# Reading an antibody interface on a clan AA aspartic protease

The target is a clan AA aspartic protease from Planctomycetota. The site spans several strands and their neighboring loops and helical residues, mixing hydrophobic and charged side chains.

Target sequence: MNGNVDDSNRALLEVGVRAKFRDDSASVIAWVDTAFDGHFVFSSKLIRDLELETLVETEAVLADGTKVTLETFVAYLDWFGELIPVQVVANEGKFPLLGTALLEKCKLTVDYVSKTVVVDSVG

The binder is an antibody Fv, starting from: VH: EVQLVESGAEVKKPGSSVKVSCKASGYIFKHGVIHWVRQAPGQGLEWMGGIMLILDLTYYAQKFQGRVTITADESTSTAYMELSSLRSEDTAVYYCARFFLINDIPKAVWGQGTTVTVSS VL: QSALTQPASVSGSLGQSVTISCTGTSSDFGDDQYISWYQQHPGKAPNLMIYETTRASGVSNRFSGSKSGNTASLTISGLQAEDEADYYCSSDNVGRPYVFGGGTKLTVL

Numbering runs sequentially along each chain rather than following an antibody scheme. Binder residues are marked heavy or light, and all others belong to the target. Every structure and outcome here comes from computation, with nothing measured in an assay. Each round changes the incumbent, the best design so far.

## Round 1: heavy I54F+L55V

Q: In CDR-H2, heavy Ile54 rests against target His39 and Pro85, while heavy Leu55 meets target Leu55, Val74, Val86 and Gln87. True or false: the I54F+L55V variant is predicted to bind less tightly than the starting design.

A: False; it is predicted to bind more tightly and becomes the incumbent. Heavy Phe54 keeps His39 and trades Pro85 for Ile84, Val86 and Leu102, while heavy Val55 trades Val74 for Pro85. Elsewhere, heavy Lys30 gains a salt bridge to Glu104 and light Asp32 loses one to Lys20. The ring plausibly fills a hydrophobic recess, though neither change can be credited alone.

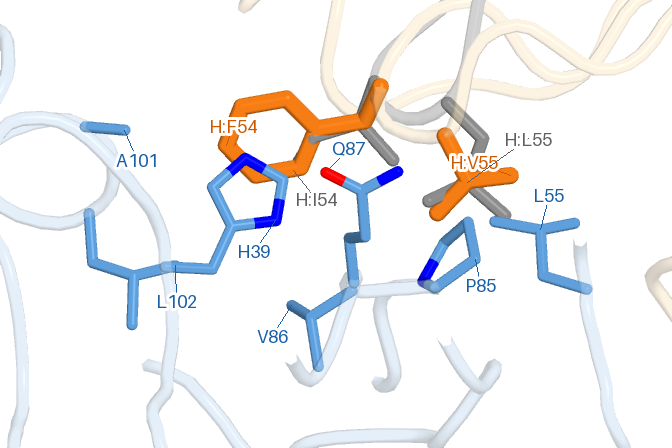
Heavy I54F+L55V, with old side chains gray, new ones orange, and target residues including His39, Pro85, Val86 and Leu102 blue. These views use one predicted model apiece and draw its polar contacts as dashes; the text follows the consensus of the predictions, so the two can differ.

## Round 2: heavy R98Y

Q: Heavy Arg98, in CDR-H3, forms a salt bridge with target Glu82. What's the predicted binding outcome of R98Y?

A: A large predicted reduction, so the incumbent stays. Heavy Tyr98 hydrogen-bonds to Glu82, and heavy Val33 picks up Pro85. A neutral hydroxyl appears to be a poor substitute for a positive charge beside this carboxylate.

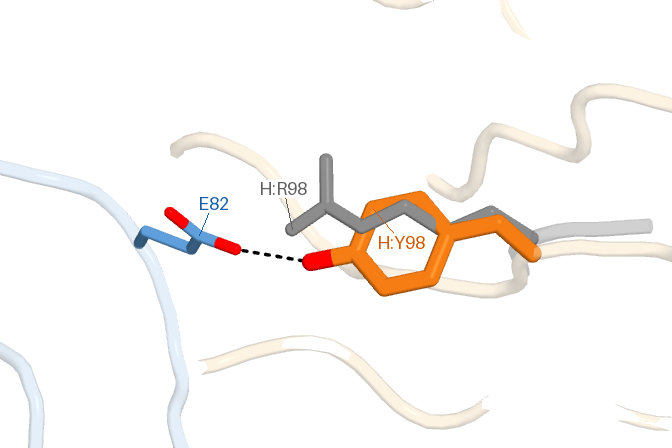
Heavy R98Y beside target Glu82.

## Round 3: light D31E

Q: Light Asp31, in CDR-L1, has a backbone hydrogen bond with target Arg22. Would you rate D31E as positive, negative or null for predicted affinity?

A: Null, most likely, and the change is not kept. Light Glu31 only grazes Arg22, while light Asp32 regains its salt bridge with Lys20. The charge is preserved, and the loss and gain may cancel.

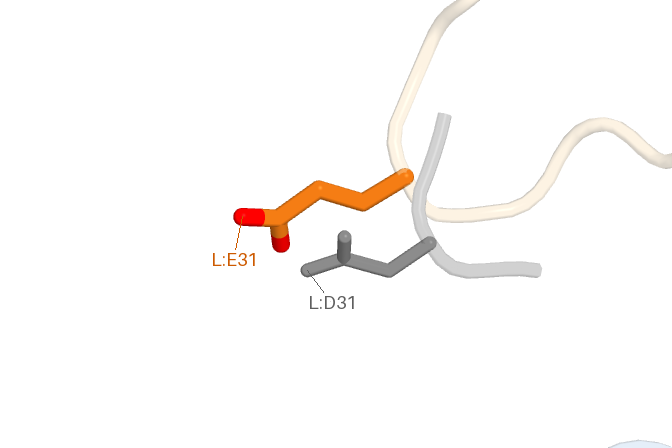
Light D31E, with the old binder overlaid on the new pose and no target residue near enough to draw.

## Round 4: heavy K30I+F54V

Q: Heavy Lys30, in CDR-H1, pairs with target Glu104, and heavy Phe54 touches His39, Ile84, Val86 and Leu102. Does K30I+F54V retain, exceed or fall short of the incumbent's modelled binding?

A: It falls short in the model and is dropped. Heavy Ile30 hardly reaches Glu104. Heavy Val54 meets His39, Pro85 and Val86 but misses Ile84 and Leu102, and heavy Val55 loses Pro85 and Val86. Both the missing charge and the thinner packing could contribute.

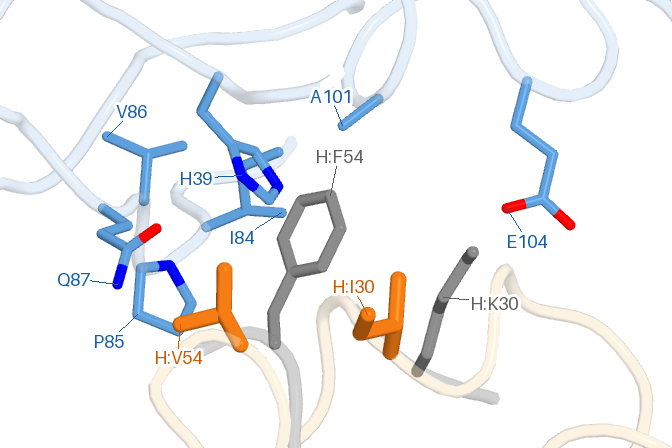
Heavy K30I+F54V with target residues including His39, Ile84, Val86 and Glu104.

## Round 5: heavy F54V+D104Q

Q: Heavy Phe54 sits among target His39, Ile84, Val86 and Leu102, and heavy Asp104, in CDR-H3, makes a salt bridge with Arg18. May I ask whether F54V+D104Q is bad news for predicted binding?

A: Yes, the prediction is worse, and the incumbent stands. Heavy Val54 again misses Ile84 and Leu102, while heavy Gln104 merely brushes Arg18 and Asp78. Heavy Met52 and Val55 gain target Val74, but heavy Val55 loses Pro85 and Val86, and heavy Lys30 loses its salt bridge. Losing the ring is a recurring suspect, although each time another change also removes a charge.

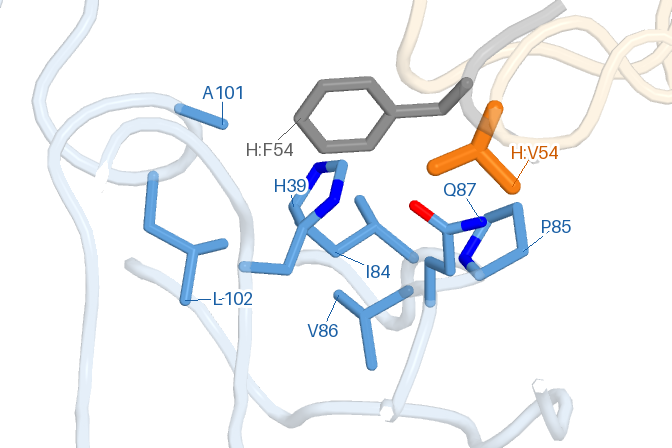
Heavy F54V with target residues including His39, Ile84, Pro85 and Leu102.

## Round 6: heavy K30L+F54W

Q: Heavy Lys30 bridges to target Glu104, and heavy Phe54 contacts His39, Ile84, Val86 and Leu102. Would you expect K30L+F54W to loosen the binder's hold?

A: Yes, the predicted hold loosens greatly, and the pair is discarded. Heavy Trp54 keeps those neighbors, adds Ala101 and hydrogen-bonds to His39. However, heavy Leu30 scarcely meets Glu104, which now lies near the like-charged heavy Glu74, and heavy Val55 loses Pro85. Poorer electrostatics or an oversized ring may outweigh the added contacts.

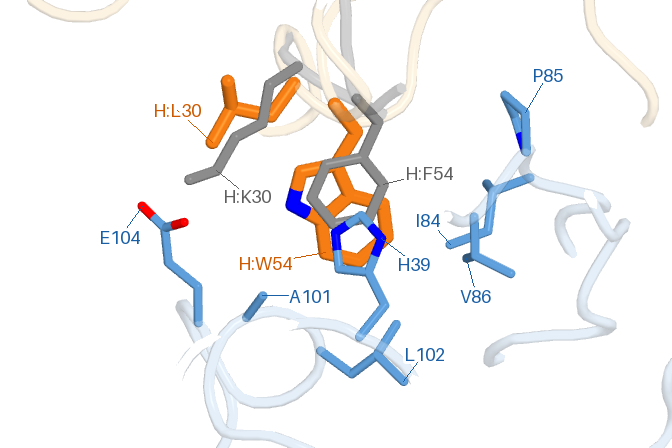
Heavy K30L+F54W with target residues including His39, Ala101, Leu102 and Glu104.

## Round 7: heavy H31Y + light Q33K

Q: Heavy His31, in CDR-H1, leans on target Ile84, and light Gln33, in CDR-L1, has a backbone hydrogen bond with Arg22. True or false: H31Y+Q33K is predicted to bind less tightly than the incumbent.

A: False; predicted binding tightens, and both changes carry forward. Heavy Tyr31 reaches Trp79 as well as Ile84, while light Lys33 keeps the backbone bond. The added aromatic contact is a plausible explanation, but the lysine may also contribute.

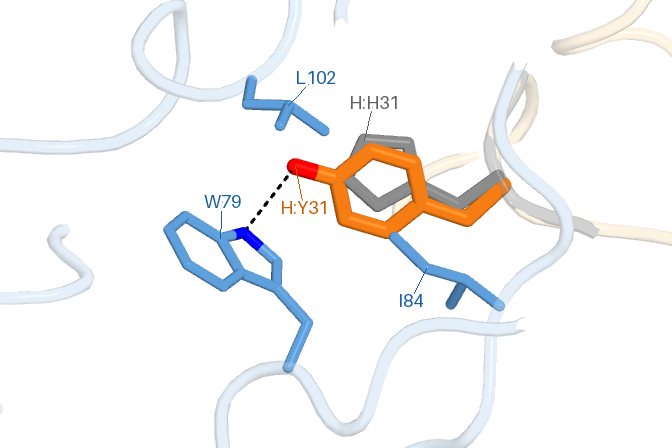
Heavy H31Y with target Trp79, Ile84 and Leu102.

## Round 8: heavy Y31K+V55L

Q: Heavy Tyr31 lies against target Trp79 and Ile84, and heavy Val55 against Pro85, Val86 and Gln87. What does Y31K+V55L do to computed binding?

A: It reduces computed binding sharply, so neither change is kept. Heavy Lys31 still touches Trp79 and Ile84 and adds a hydrogen bond to the Leu102 backbone. Heavy Leu55 keeps the valine's partners and adds target Leu55. These contacts do not explain the drop, though placing a charge against hydrophobic surface may be costly.

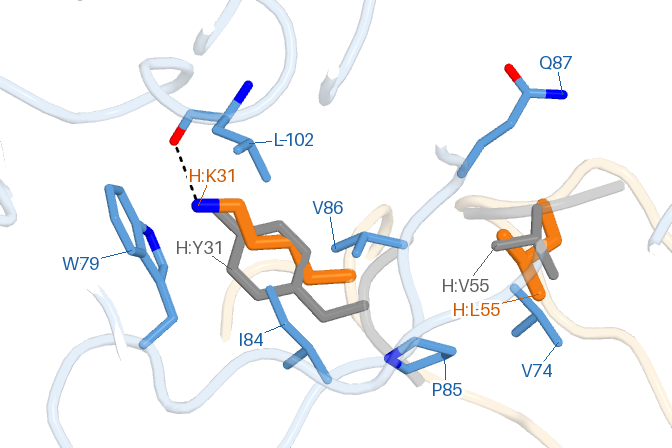
Heavy Y31K+V55L with target residues including Trp79, Ile84, Pro85 and Leu102.

## Round 9: heavy V55N

Q: Heavy Val55 covers the target strand at Pro85, Val86 and Gln87. Is V55N positive, negative or null for predicted affinity?

A: Strongly negative, most likely, and the incumbent remains. Heavy Asn55 only skims target Leu55 and Gln87, and the pose shifts. Heavy Phe54 leaves Ile84 and Leu102 for Gln87, and heavy Tyr31 bonds to the Leu102 backbone. Target Glu104 loses its bridge to heavy Lys30 and sits near heavy Glu74. A polar amide probably cannot seat the loop as the branched, nonpolar valine does.

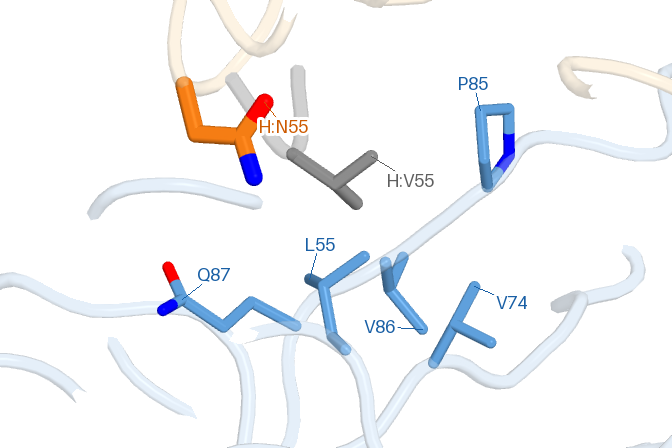
Heavy V55N with target Leu55, Val74, Pro85, Val86 and Gln87.

## Round 10: heavy R98F+L101W

Q: In CDR-H3, heavy Arg98 pairs with target Glu82, while heavy Leu101 touches Phe21 and Leu83 and bonds to Leu83 backbone to backbone. Does R98F+L101W retain, exceed or fall short of the incumbent's predicted binding?

A: It is predicted to fall far short and is set aside. The variant cannot be placed reliably on the target, so its contacts are unknown. Removing the arginine probably hurts, as in round 2, and the bulky tryptophan's share is unclear.

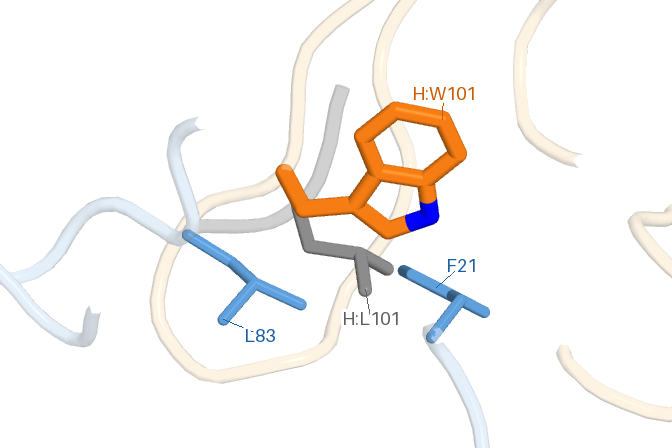
Heavy L101W with target Phe21 and Leu83.

## Round 11: heavy F54L+I102V

Q: Heavy Phe54 contacts target His39, Ile84, Val86 and Leu102, and heavy Ile102, in CDR-H3, lies along Glu82. Is F54L+I102V bad news for modelled binding?

A: Yes, very bad news in the model, and the incumbent stays. Heavy Leu54 retains only His39, while heavy Val102 leaves Glu82 and just brushes Gly81. Both changes preserve hydrophobic character, which suggests that size and shape matter at one or both positions.

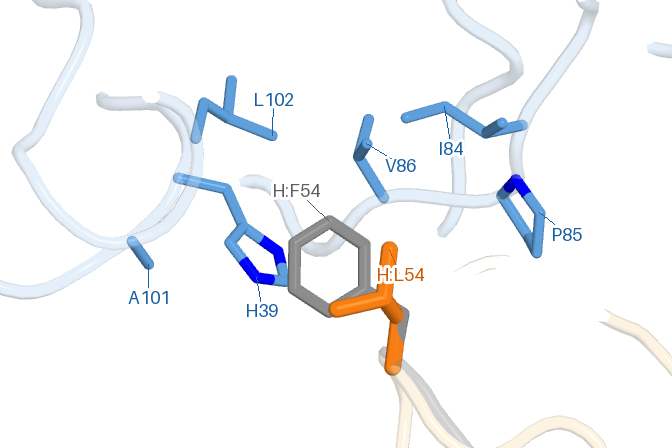
Heavy F54L with target residues including His39, Ile84, Val86 and Leu102.

## Round 12: light V94N

Q: Light Val94, in CDR-L3, rests on target Phe21 and Tyr76. Would you expect V94N to loosen the binder's hold?

A: No, the predicted hold tightens, making this the new incumbent. Light Asn94 hydrogen-bonds to the backbone of Ala19 and Phe21, touches Lys20 and has a backbone hydrogen bond with Tyr76. Target Arg22 also gains contact with light Tyr51 and a hydrogen bond with light Thr54. Unlike in round 9, the amide finds backbone partners, which likely repay the cost of leaving water.

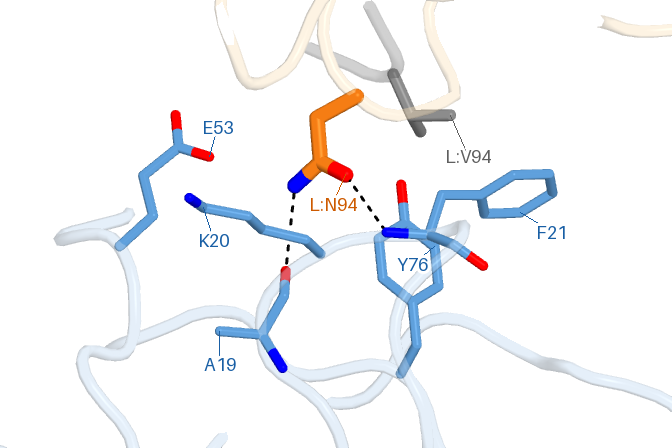
Light V94N with target Ala19, Lys20, Phe21, Glu53 and Tyr76.

## Round 13: heavy I28S+M52Y

Q: Heavy Ile28, in CDR-H1, touches target Lys105 and Gly123, and heavy Met52, in CDR-H2, touches Pro85. True or false: I28S+M52Y is predicted to bind less tightly than the incumbent.

A: True, predicted binding is much weaker, and the pair is dropped. Heavy Ser28 loses those partners and only grazes Glu82. Heavy Tyr52 stays on Pro85, but heavy Tyr31 loses its packing and a hydrogen bond with Trp79. The smaller serine or the bulkier tyrosine could be unsettling CDR-H1.

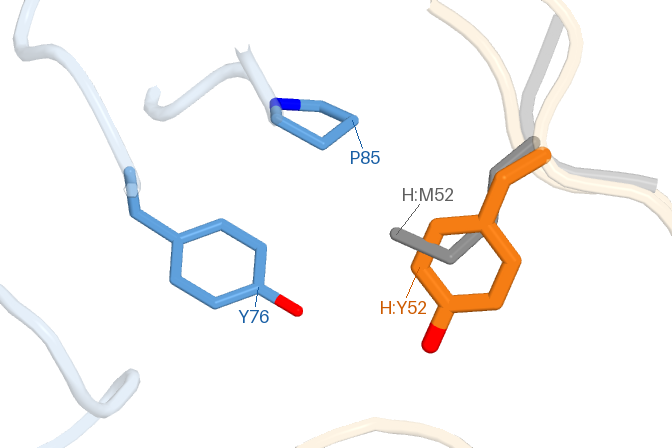
Heavy M52Y with target Tyr76 and Pro85.

## Round 14: heavy K30A+D104Y

Q: Heavy Lys30 and heavy Asp104 form salt bridges with target Glu104 and Arg18, respectively. What's the expected binding outcome of K30A+D104Y?

A: A large predicted reduction, leaving the incumbent in place. Heavy Ala30 makes no lasting contact, while heavy Tyr104 lies against Arg18 and hydrogen-bonds to it. Neutral contacts apparently cannot replace the lost charge pairs, whose separate costs remain unknown.

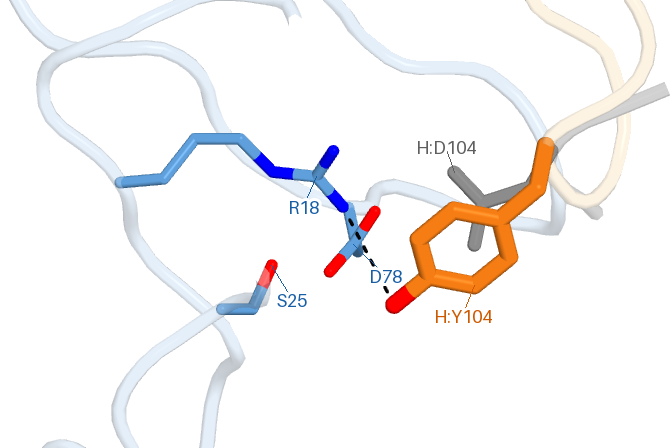
Heavy D104Y with target Arg18, Ser25 and Asp78.

## Round 15: heavy L101S

Q: Heavy Leu101 touches target Phe21 and Leu83, and its backbone bonds to that of Leu83. How would you rate L101S for predicted affinity: positive, negative or null?

A: Null, most likely, so the incumbent keeps its leucine. Heavy Ser101 no longer nestles against Leu83 but preserves the backbone bond and the Phe21 contact. The main chain may matter more here than a hydrophobic side chain.

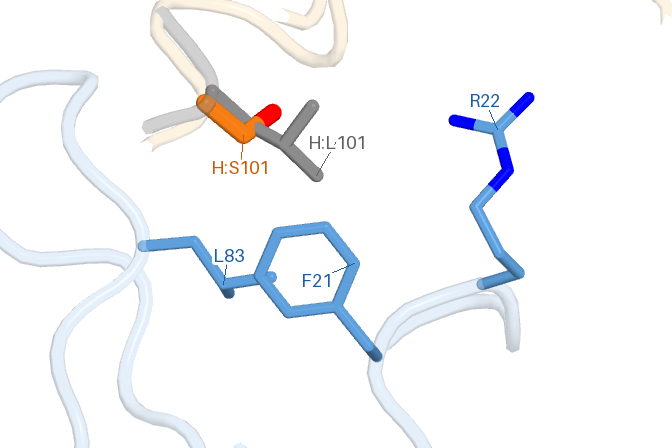
Heavy L101S with target Phe21, Arg22 and Leu83.

## Round 16: heavy Y31V+D104W

Q: Heavy Tyr31 contacts target Ile84 and Trp79, hydrogen-bonding to the latter, and heavy Asp104 pairs with Arg18. Does Y31V+D104W retain, exceed or fall short of the incumbent's computed binding?

A: It falls far short in the prediction and is not kept. Heavy Val31 reaches only Ile84, and heavy Trp104 rests on Arg18 without a salt bridge. Heavy Phe99 and light Tyr34 also lose their packing against Phe21. The lost Trp79 contact and the lost charge may both count.

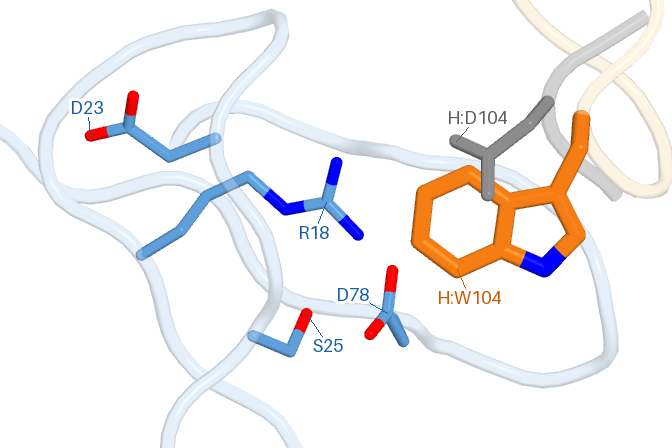
Heavy D104W with target Arg18, Asp23, Ser25 and Asp78.

## What this target wants

The best design is the incumbent from round 12, carrying heavy H31Y+I54F+L55V and light Q33K+V94N. It is predicted to bind far better than the start, with a confidently modelled interface.

Final sequence: VH: EVQLVESGAEVKKPGSSVKVSCKASGYIFKYGVIHWVRQAPGQGLEWMGGIMLFVDLTYYAQKFQGRVTITADESTSTAYMELSSLRSEDTAVYYCARFFLINDIPKAVWGQGTTVTVSS VL: QSALTQPASVSGSLGQSVTISCTGTSSDFGDDKYISWYQQHPGKAPNLMIYETTRASGVSNRFSGSKSGNTASLTISGLQAEDEADYYCSSDNNGRPYVFGGGTKLTVL

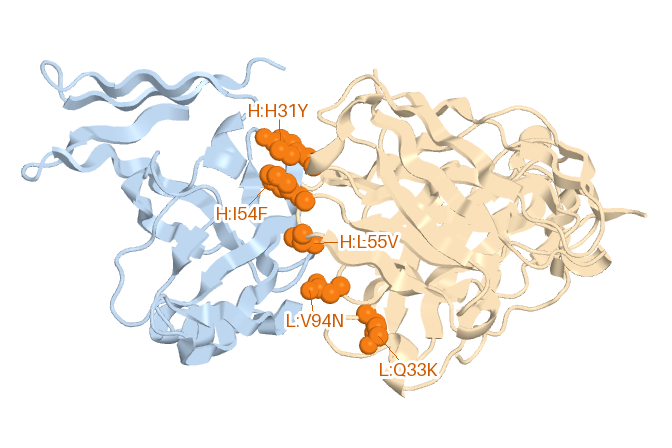
The whole final complex, with the target pale blue, the binder pale orange and side chains that differ from the start as orange spheres.

The predictions favor closely fitted hydrophobic packing around the target strand from Ile84 to Gln87. Heavy Phe54 reaches Ile84 and Leu102, compact heavy Val55 covers the strand, and aromatic heavy Tyr31 meets Trp79, with heavy Ile28 and Met52 alongside. Of these, only heavy position 55 is tested alone.

Around that patch they favor complementary charges: heavy Arg98 for target Glu82 most clearly and, judging from paired changes, heavy Lys30 for target Glu104 and heavy Asp104 for target Arg18. Backbone groups offer further partners. Light position 94 suits an amide that bonds to the loop at Ala19 and Phe21, while heavy position 101 keeps its main-chain bond with either leucine or serine.

The predictions argue against neutralizing those salt bridges or putting asparagine at heavy position 55. With less certainty, they also disfavor shrinking or enlarging heavy Phe54 and removing the ring of heavy Tyr31.